Q: A tryptophan on a loop stands out in this otherwise largely helical site. The protein is a WXG100 family type VII secretion target from Actinoallomurus, possibly a single domain of it.

Its sequence is: MSDVIGGSPEQMQQLARIFGKHSQGLQALIKDLNGHTVNSDAIWKGDHATKFRASWQEAKASFDKMASALQEADRFIKSKAQSLDQWQH

The starting minibinder is: MSIKDIKKRLLKRLEDFLADPDFRRLWRGFLPPDEDEFRPVREFAEVLREAIEEEEAEEERDA

The two are predicted to dock like this:
């Protein structure tokens, strides 16, 4: 285990911000890729068009799962930071 | 922007995501570990790279 949840409330809030940042970045990447895959057949011409759509559907499912996991981790860490802060005061 | 330029931009964003040291560290250390979860993303990046390379090869033959 390279990272452990715990420590000071300030360290946990910093960790939550990192998760939030990467969740936002991933959602933007998903939107950009989905827009170009779904809305522009010209990008996916030739022998690869069917392969692109099938592969993107699998990749999008994986991306959506990752984005959800990052959001849940962000909420979980913020909740634990608030609980820990209350205990220390 | 050309269609090939769009494909190359998308590939770069995928490669940057896959190589992001902060995200890789967070994913392996904090979130549920599932190394196969990146497999569909890697496979899509490969499909996109092959399409770019095939398009470049076709341009060479037609030139």
């Amino acid at each position: 285990m390279s990272d452990v949840i715990g420590g000071s409330p300030e360290q946990m809030q910093q960790l939550a911000r990192i998760f939030g940042k990467h969740s936002q970045g991933l959602q933007a990447l998903i939107k950009d890729l989905n827009g170009h895959t779904v809305n522009s057949d010209a990008i996916w011409k030739g022998d690869h068009a069917t392969k692109f759509r099938a592969s993107w559907q699998e990749a999008k499912a994986s991306f959506d799962k990752m984005a959800s996991a990052l959001q849940e981790a962000d909420r979980f860490i913020k909740s634990k930071a608030q609980s820990l802060d209350q205990w220390q005061h | 922007m050309s269609i090939k330029d769009i494909k190359k931009r998308l590939l770069k964003r995928l490669e940057d995501f896959l190589a992001d040291p902060d995200f890789r560290r967070l994913w392996r250390g904090f979130l549920p570990p599932d190394e196969d979860e990146f497999r569909p993303v890697r496979e899509f990046a490969e499909v996109l790279r092959e399409a770019i390379e095939e398009e470049e090869a076709e341009e060479e033959r037609d030139a």

How do the two meet?

A: The binder lays three helices and a connecting loop against a mostly hydrophobic surface. All the structures, and the direction of every change in binding, are computed predictions that no measurement has checked.

Q: How does the binder mutant L10->Y/E43->F compare with the start?

A: It is inferior by the score. Binder L10 originally rests against target D32, L33 and H36, while binder E43 sits near the like charge of target E58. The mutant cannot be placed reliably. Tyrosine may crowd the leucine's space, but neither swap can be blamed alone.

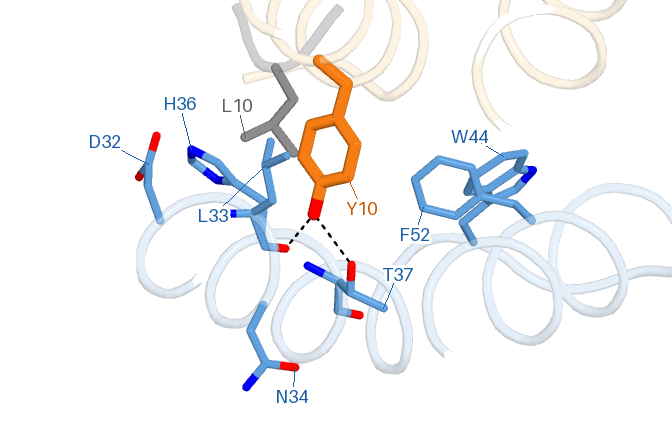
Binder L10->Y, with the old side chain gray, the new one orange, and target residues including D32, L33 and H36 blue. These views use one predicted model apiece and draw its polar contacts as dashes; the text counts only contacts that most of the models share.

Q: What about L31->Q/F38->Y, also made from the start?

A: This mutant is far superior by the score and becomes the running best, carrying both swaps forward. In the binder's loop, L31 touches target F19, A69 and L70, whereas glutamine finds no lasting partner. Binder position 38, in the third helix, meets target M66 with either ring. Binder L26 and W27 now reach target L70, so the neighbors may settle better, but the contacts do not clearly explain so large a gain or reveal which swap supplies it.

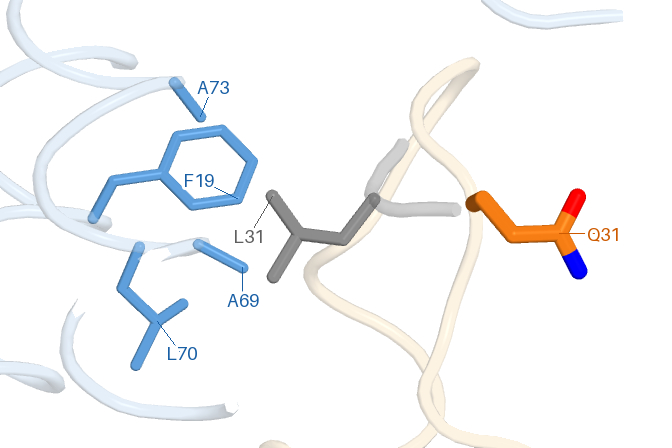
Binder L31->Q beside target F19, A69, L70 and A73.

Q: What does F30->R do in that loop?

A: By the score, it is far inferior to the running best. Binder F30 nestles among target F19, A73, F76 and I77, and with arginine no dependable arrangement emerges. A charged group is probably a poor match for this nonpolar patch.

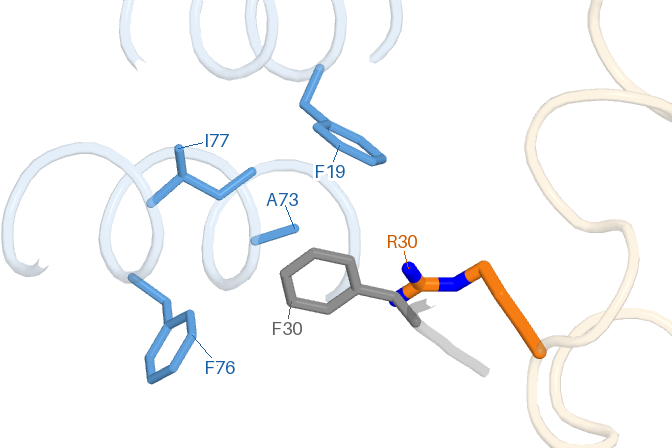
Binder F30->R, laid onto the earlier design's pose, with target F19, A73, F76 and I77.

Q: And the pair W27->F/V47->D?

A: That is also far inferior by the score. Binder W27, in the second helix, lies against target A69 and L70, and binder V47, in the third, against target K51 and F52. The mutant's placement is uncertain. Aspartate is costly to bury and unfavorable in helices, which may matter, though the smaller ring could contribute too.

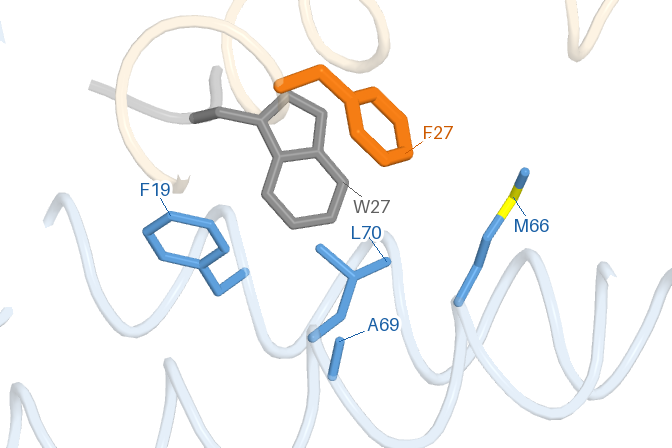
Binder W27->F near target F19, M66, A69 and L70.

Q: How does D22->E fare in the second helix?

A: It is about level by the score and is not kept. Binder D22 has no persistent contact, while the longer glutamate reaches target H22. Binder F23 gains contacts, but binder F30 loses target F76 and I77, so the changes may cancel.

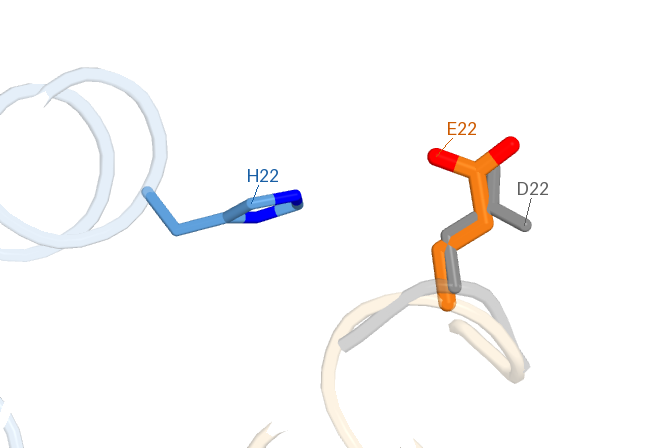
Binder D22->E next to target H22.

Q: What happens with V47->K?

A: The mutant is inferior by the score. Binder V47 leans on target K51 and F52, and lysine exchanges these for target S55. The salt bridges from binder E50 to target K51 and from binder R9 to target D32 also disappear. A compact, uncharged side chain plausibly fits better beside an aromatic ring and a positive charge.

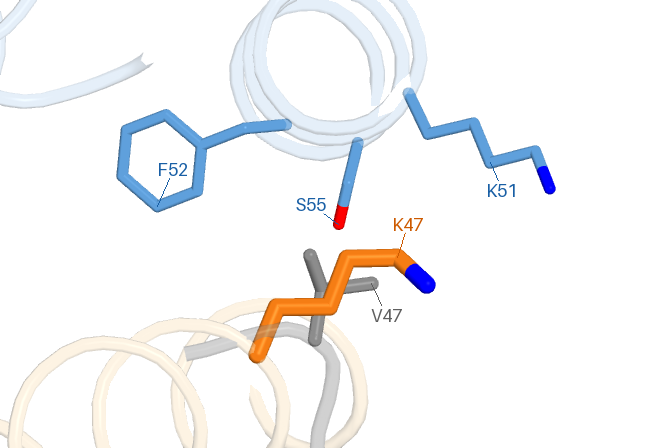
Binder V47->K with target K51, F52 and S55.

Q: In the first helix, what comes of L14->M?

A: The score is essentially unchanged, so leucine stays. Both side chains touch target L33 and F63, with some reshuffling of contacts elsewhere. Methionine, hydrophobic and similar in volume, seems to fill the same role.

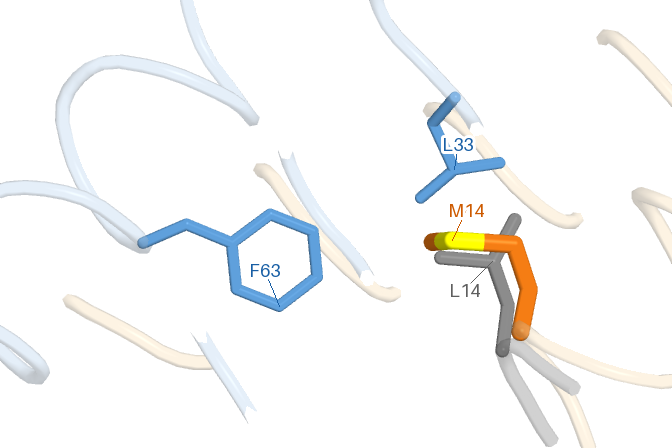
Binder L14->M with target L33 and F63.

Q: And F44->V in the third helix?

A: It is superior by the score and joins the running best. Valine keeps the phenylalanine's contacts with target F52, S55, W56 and A59, and restores a backbone hydrogen bond to S55 seen in the starting design. Binder P40 also reaches target A59, and binder I3 meets target W44, the loop tryptophan. The helix may seat more closely, although binder E50 loses its salt bridge.

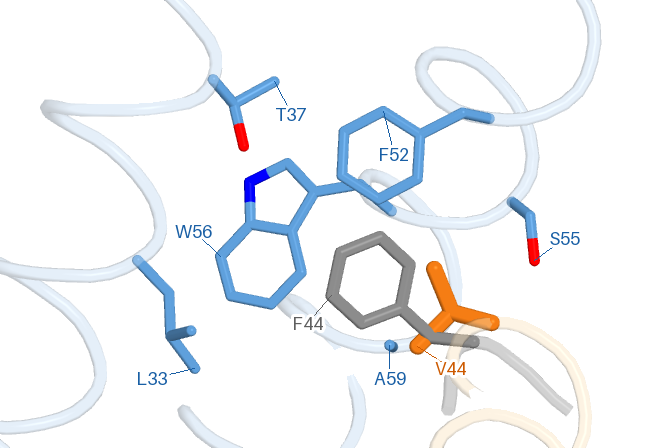
Binder F44->V among target F52, S55, W56 and A59.

Q: With that valine in place, how does F30->R come out?

A: Once more it is far inferior by the score. This time the arginine can be placed, touching target F19 and A69, but the phenylalanine's contacts with target A73, F76 and I77 are gone. That supports the inference that this patch needs hydrophobic cover.

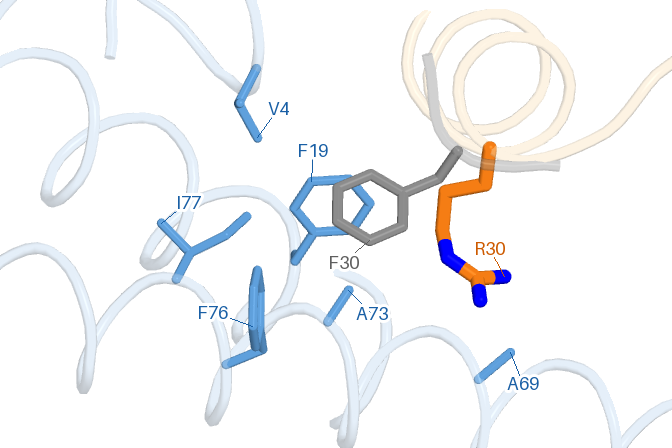
Binder F30->R with target F19, A69, A73, F76 and I77.

Q: What is the result of F17->W?

A: A mutant far inferior by the score. From the first helix, binder F17 fits between target L26, L29, F63 and M66. With tryptophan the prediction settles on no trustworthy complex, perhaps because the double ring is too bulky for that space.

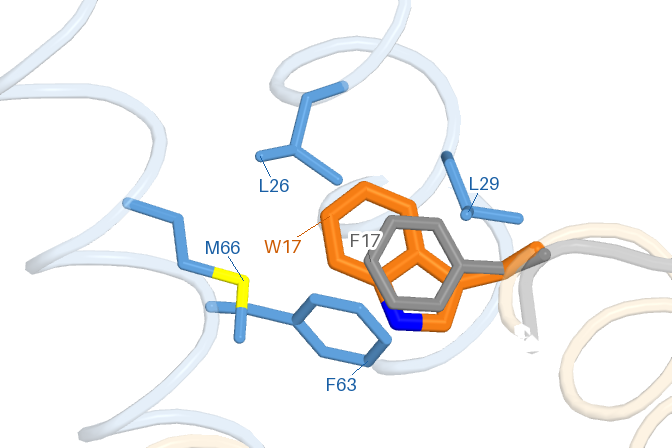
Binder F17->W, laid onto the earlier design's pose, with target L26, L29, F63 and M66.

Q: How about L14->A?

A: By the score it is far inferior. Binder L14 reaches target L33 and F63, whereas alanine only grazes target M66. The binder shifts, and its R13 loses a salt bridge to target D32 while its R9 and L10 leave target H36. Since methionine is tolerated here, hydrophobic bulk appears to hold the first helix in position.

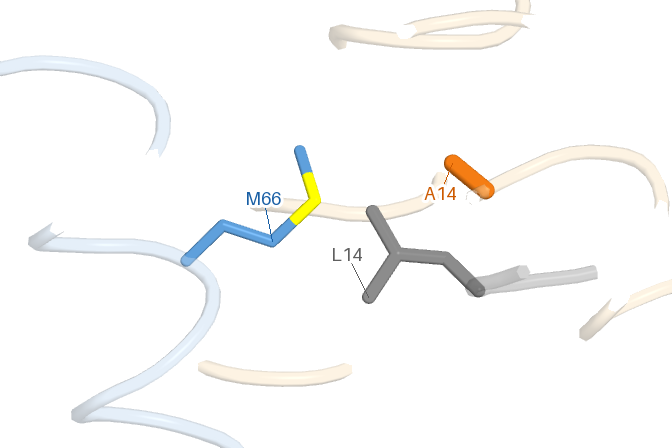
Binder L14->A near target M66, with the old binder laid onto the new pose.

Q: What do W27->Q/F30->Y do together?

A: They leave the design far inferior by the score. Binder position 27 gives up target A69 and L70 without finding a stable replacement. Binder Y30 keeps target F19 and I77 but loses A73 and F76. Both swaps bring polar groups to a nonpolar surface, a likely cost, but their shares cannot be separated.

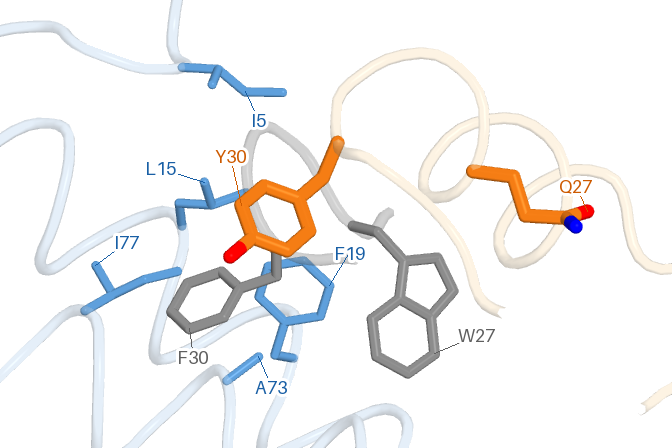
Binder W27->Q/F30->Y with target I5, L15, F19, A73 and I77, the old binder laid onto the new pose.

Q: Where does F23->L land?

A: It is far inferior to the running best by the score. Binder F23, in the second helix, contacts target L26 and M66, while leucine meets target H22 and L70 instead. Binder R9 loses its links to target D32 and H36, though binder R39 gains a salt bridge to target E58. Leucine is still hydrophobic, so the ring's shape or reach probably matters.

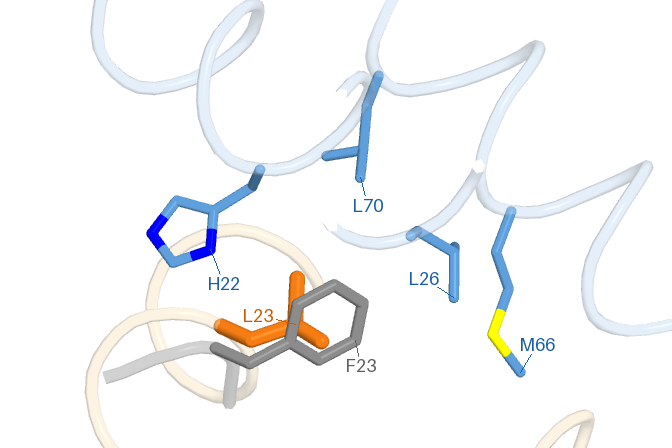
Binder F23->L with target H22, L26, M66 and L70.

Q: And W27->Y?

A: The two are roughly equal by the score, and tryptophan is retained. Tyrosine keeps target L70 and trades target A69 for M66. Binder F23 and L26 gain contacts as binder I6 and R9 lose some. Another large aromatic side chain apparently serves about as well here.

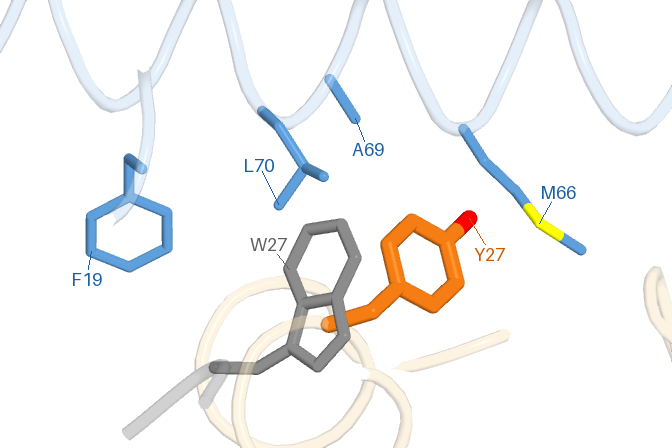
Binder W27->Y beside target F19, M66, A69 and L70.

Q: What follows from D36->E?

A: A near tie by the score, so the running best stands. Binder D36, early in the third helix, only brushes target S62, and glutamate makes no sustained contact. Keeping the charge at such a peripheral position presumably disturbs little.

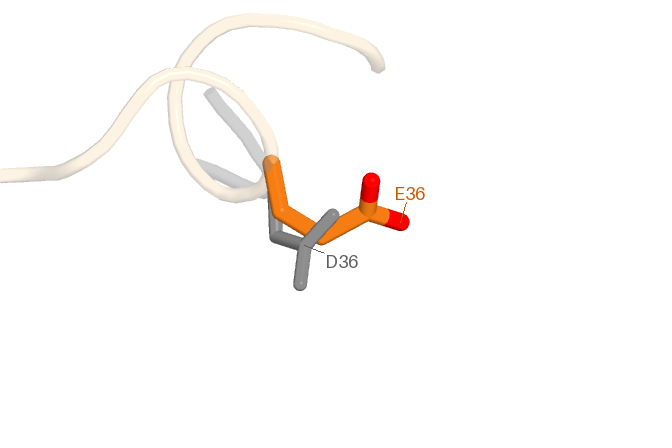
Binder D36->E, with no target residue close enough to be drawn.

Q: How does V44->Y compare?

A: This mutant is superior by the score and becomes the running best. Tyrosine retains target F52, S55, W56 and A59, extends to target L33, and hydrogen bonds to target T37. The valine's backbone bond to target S55 is lost, as are contacts from binder I3 and L48 to target W44. Size alone cannot explain why valine beats phenylalanine and tyrosine beats valine. Each step brings a hydrogen bond its predecessor lacks, and tyrosine may benefit from combining one with a ring's broad contact.

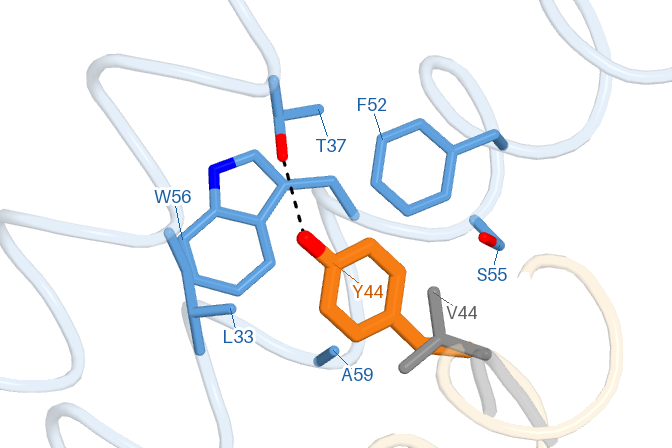
Binder V44->Y among target L33, T37, F52, S55, W56 and A59.

Q: Which design is best overall?

A: The one carrying L31->Q/F38->Y/F44->Y. It is far superior to the start by the score, and its interface is predicted with confidence.

Its sequence is: MSIKDIKKRLLKRLEDFLADPDFRRLWRGFQPPDEDEYRPVREYAEVLREAIEEEEAEEERDA

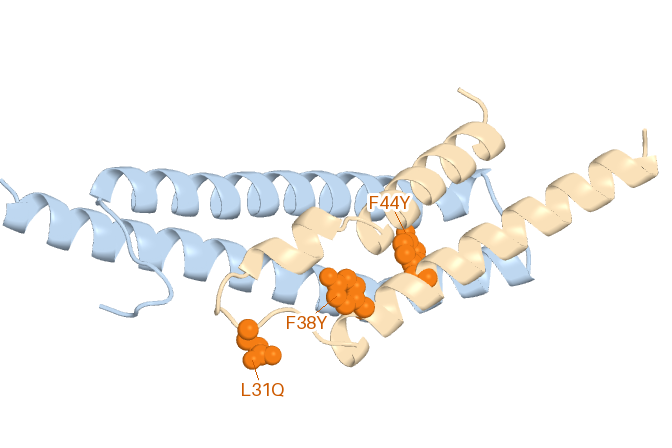
The whole final complex, with the target pale blue, the binder pale orange, and the side chains from L31->Q/F38->Y/F44->Y as orange spheres.

Q: So what does this target want from a binder?

A: The predictions favor a long hydrophobic face with closely fitted side chains. On the binder's first helix, that means leucine or methionine at 14 against target L33 and F63, and phenylalanine at 17. Alongside, binder R9 and R13 form salt bridges to target D32, though no swap tests them directly. In the binder's second helix and loop, the favored residues are phenylalanine at 23, tryptophan or tyrosine at 27, and phenylalanine at 30 over target F19, A73, F76 and I77.

On the binder's third helix, tyrosine does best of the residues tried at 44, where it reaches target T37, and valine suits 47. Binder Q31 and Y38 are favored as a pair, while aspartate and glutamate do about equally well at binder positions 22 and 36.

The predictions argue against arginine at binder position 30, lysine at 47, alanine at 14, tryptophan at 17 and leucine at 23. Binder Y10, F43, F27, D47, Q27 and Y30 appear only in unfavorable pairs, so the case against each is less certain.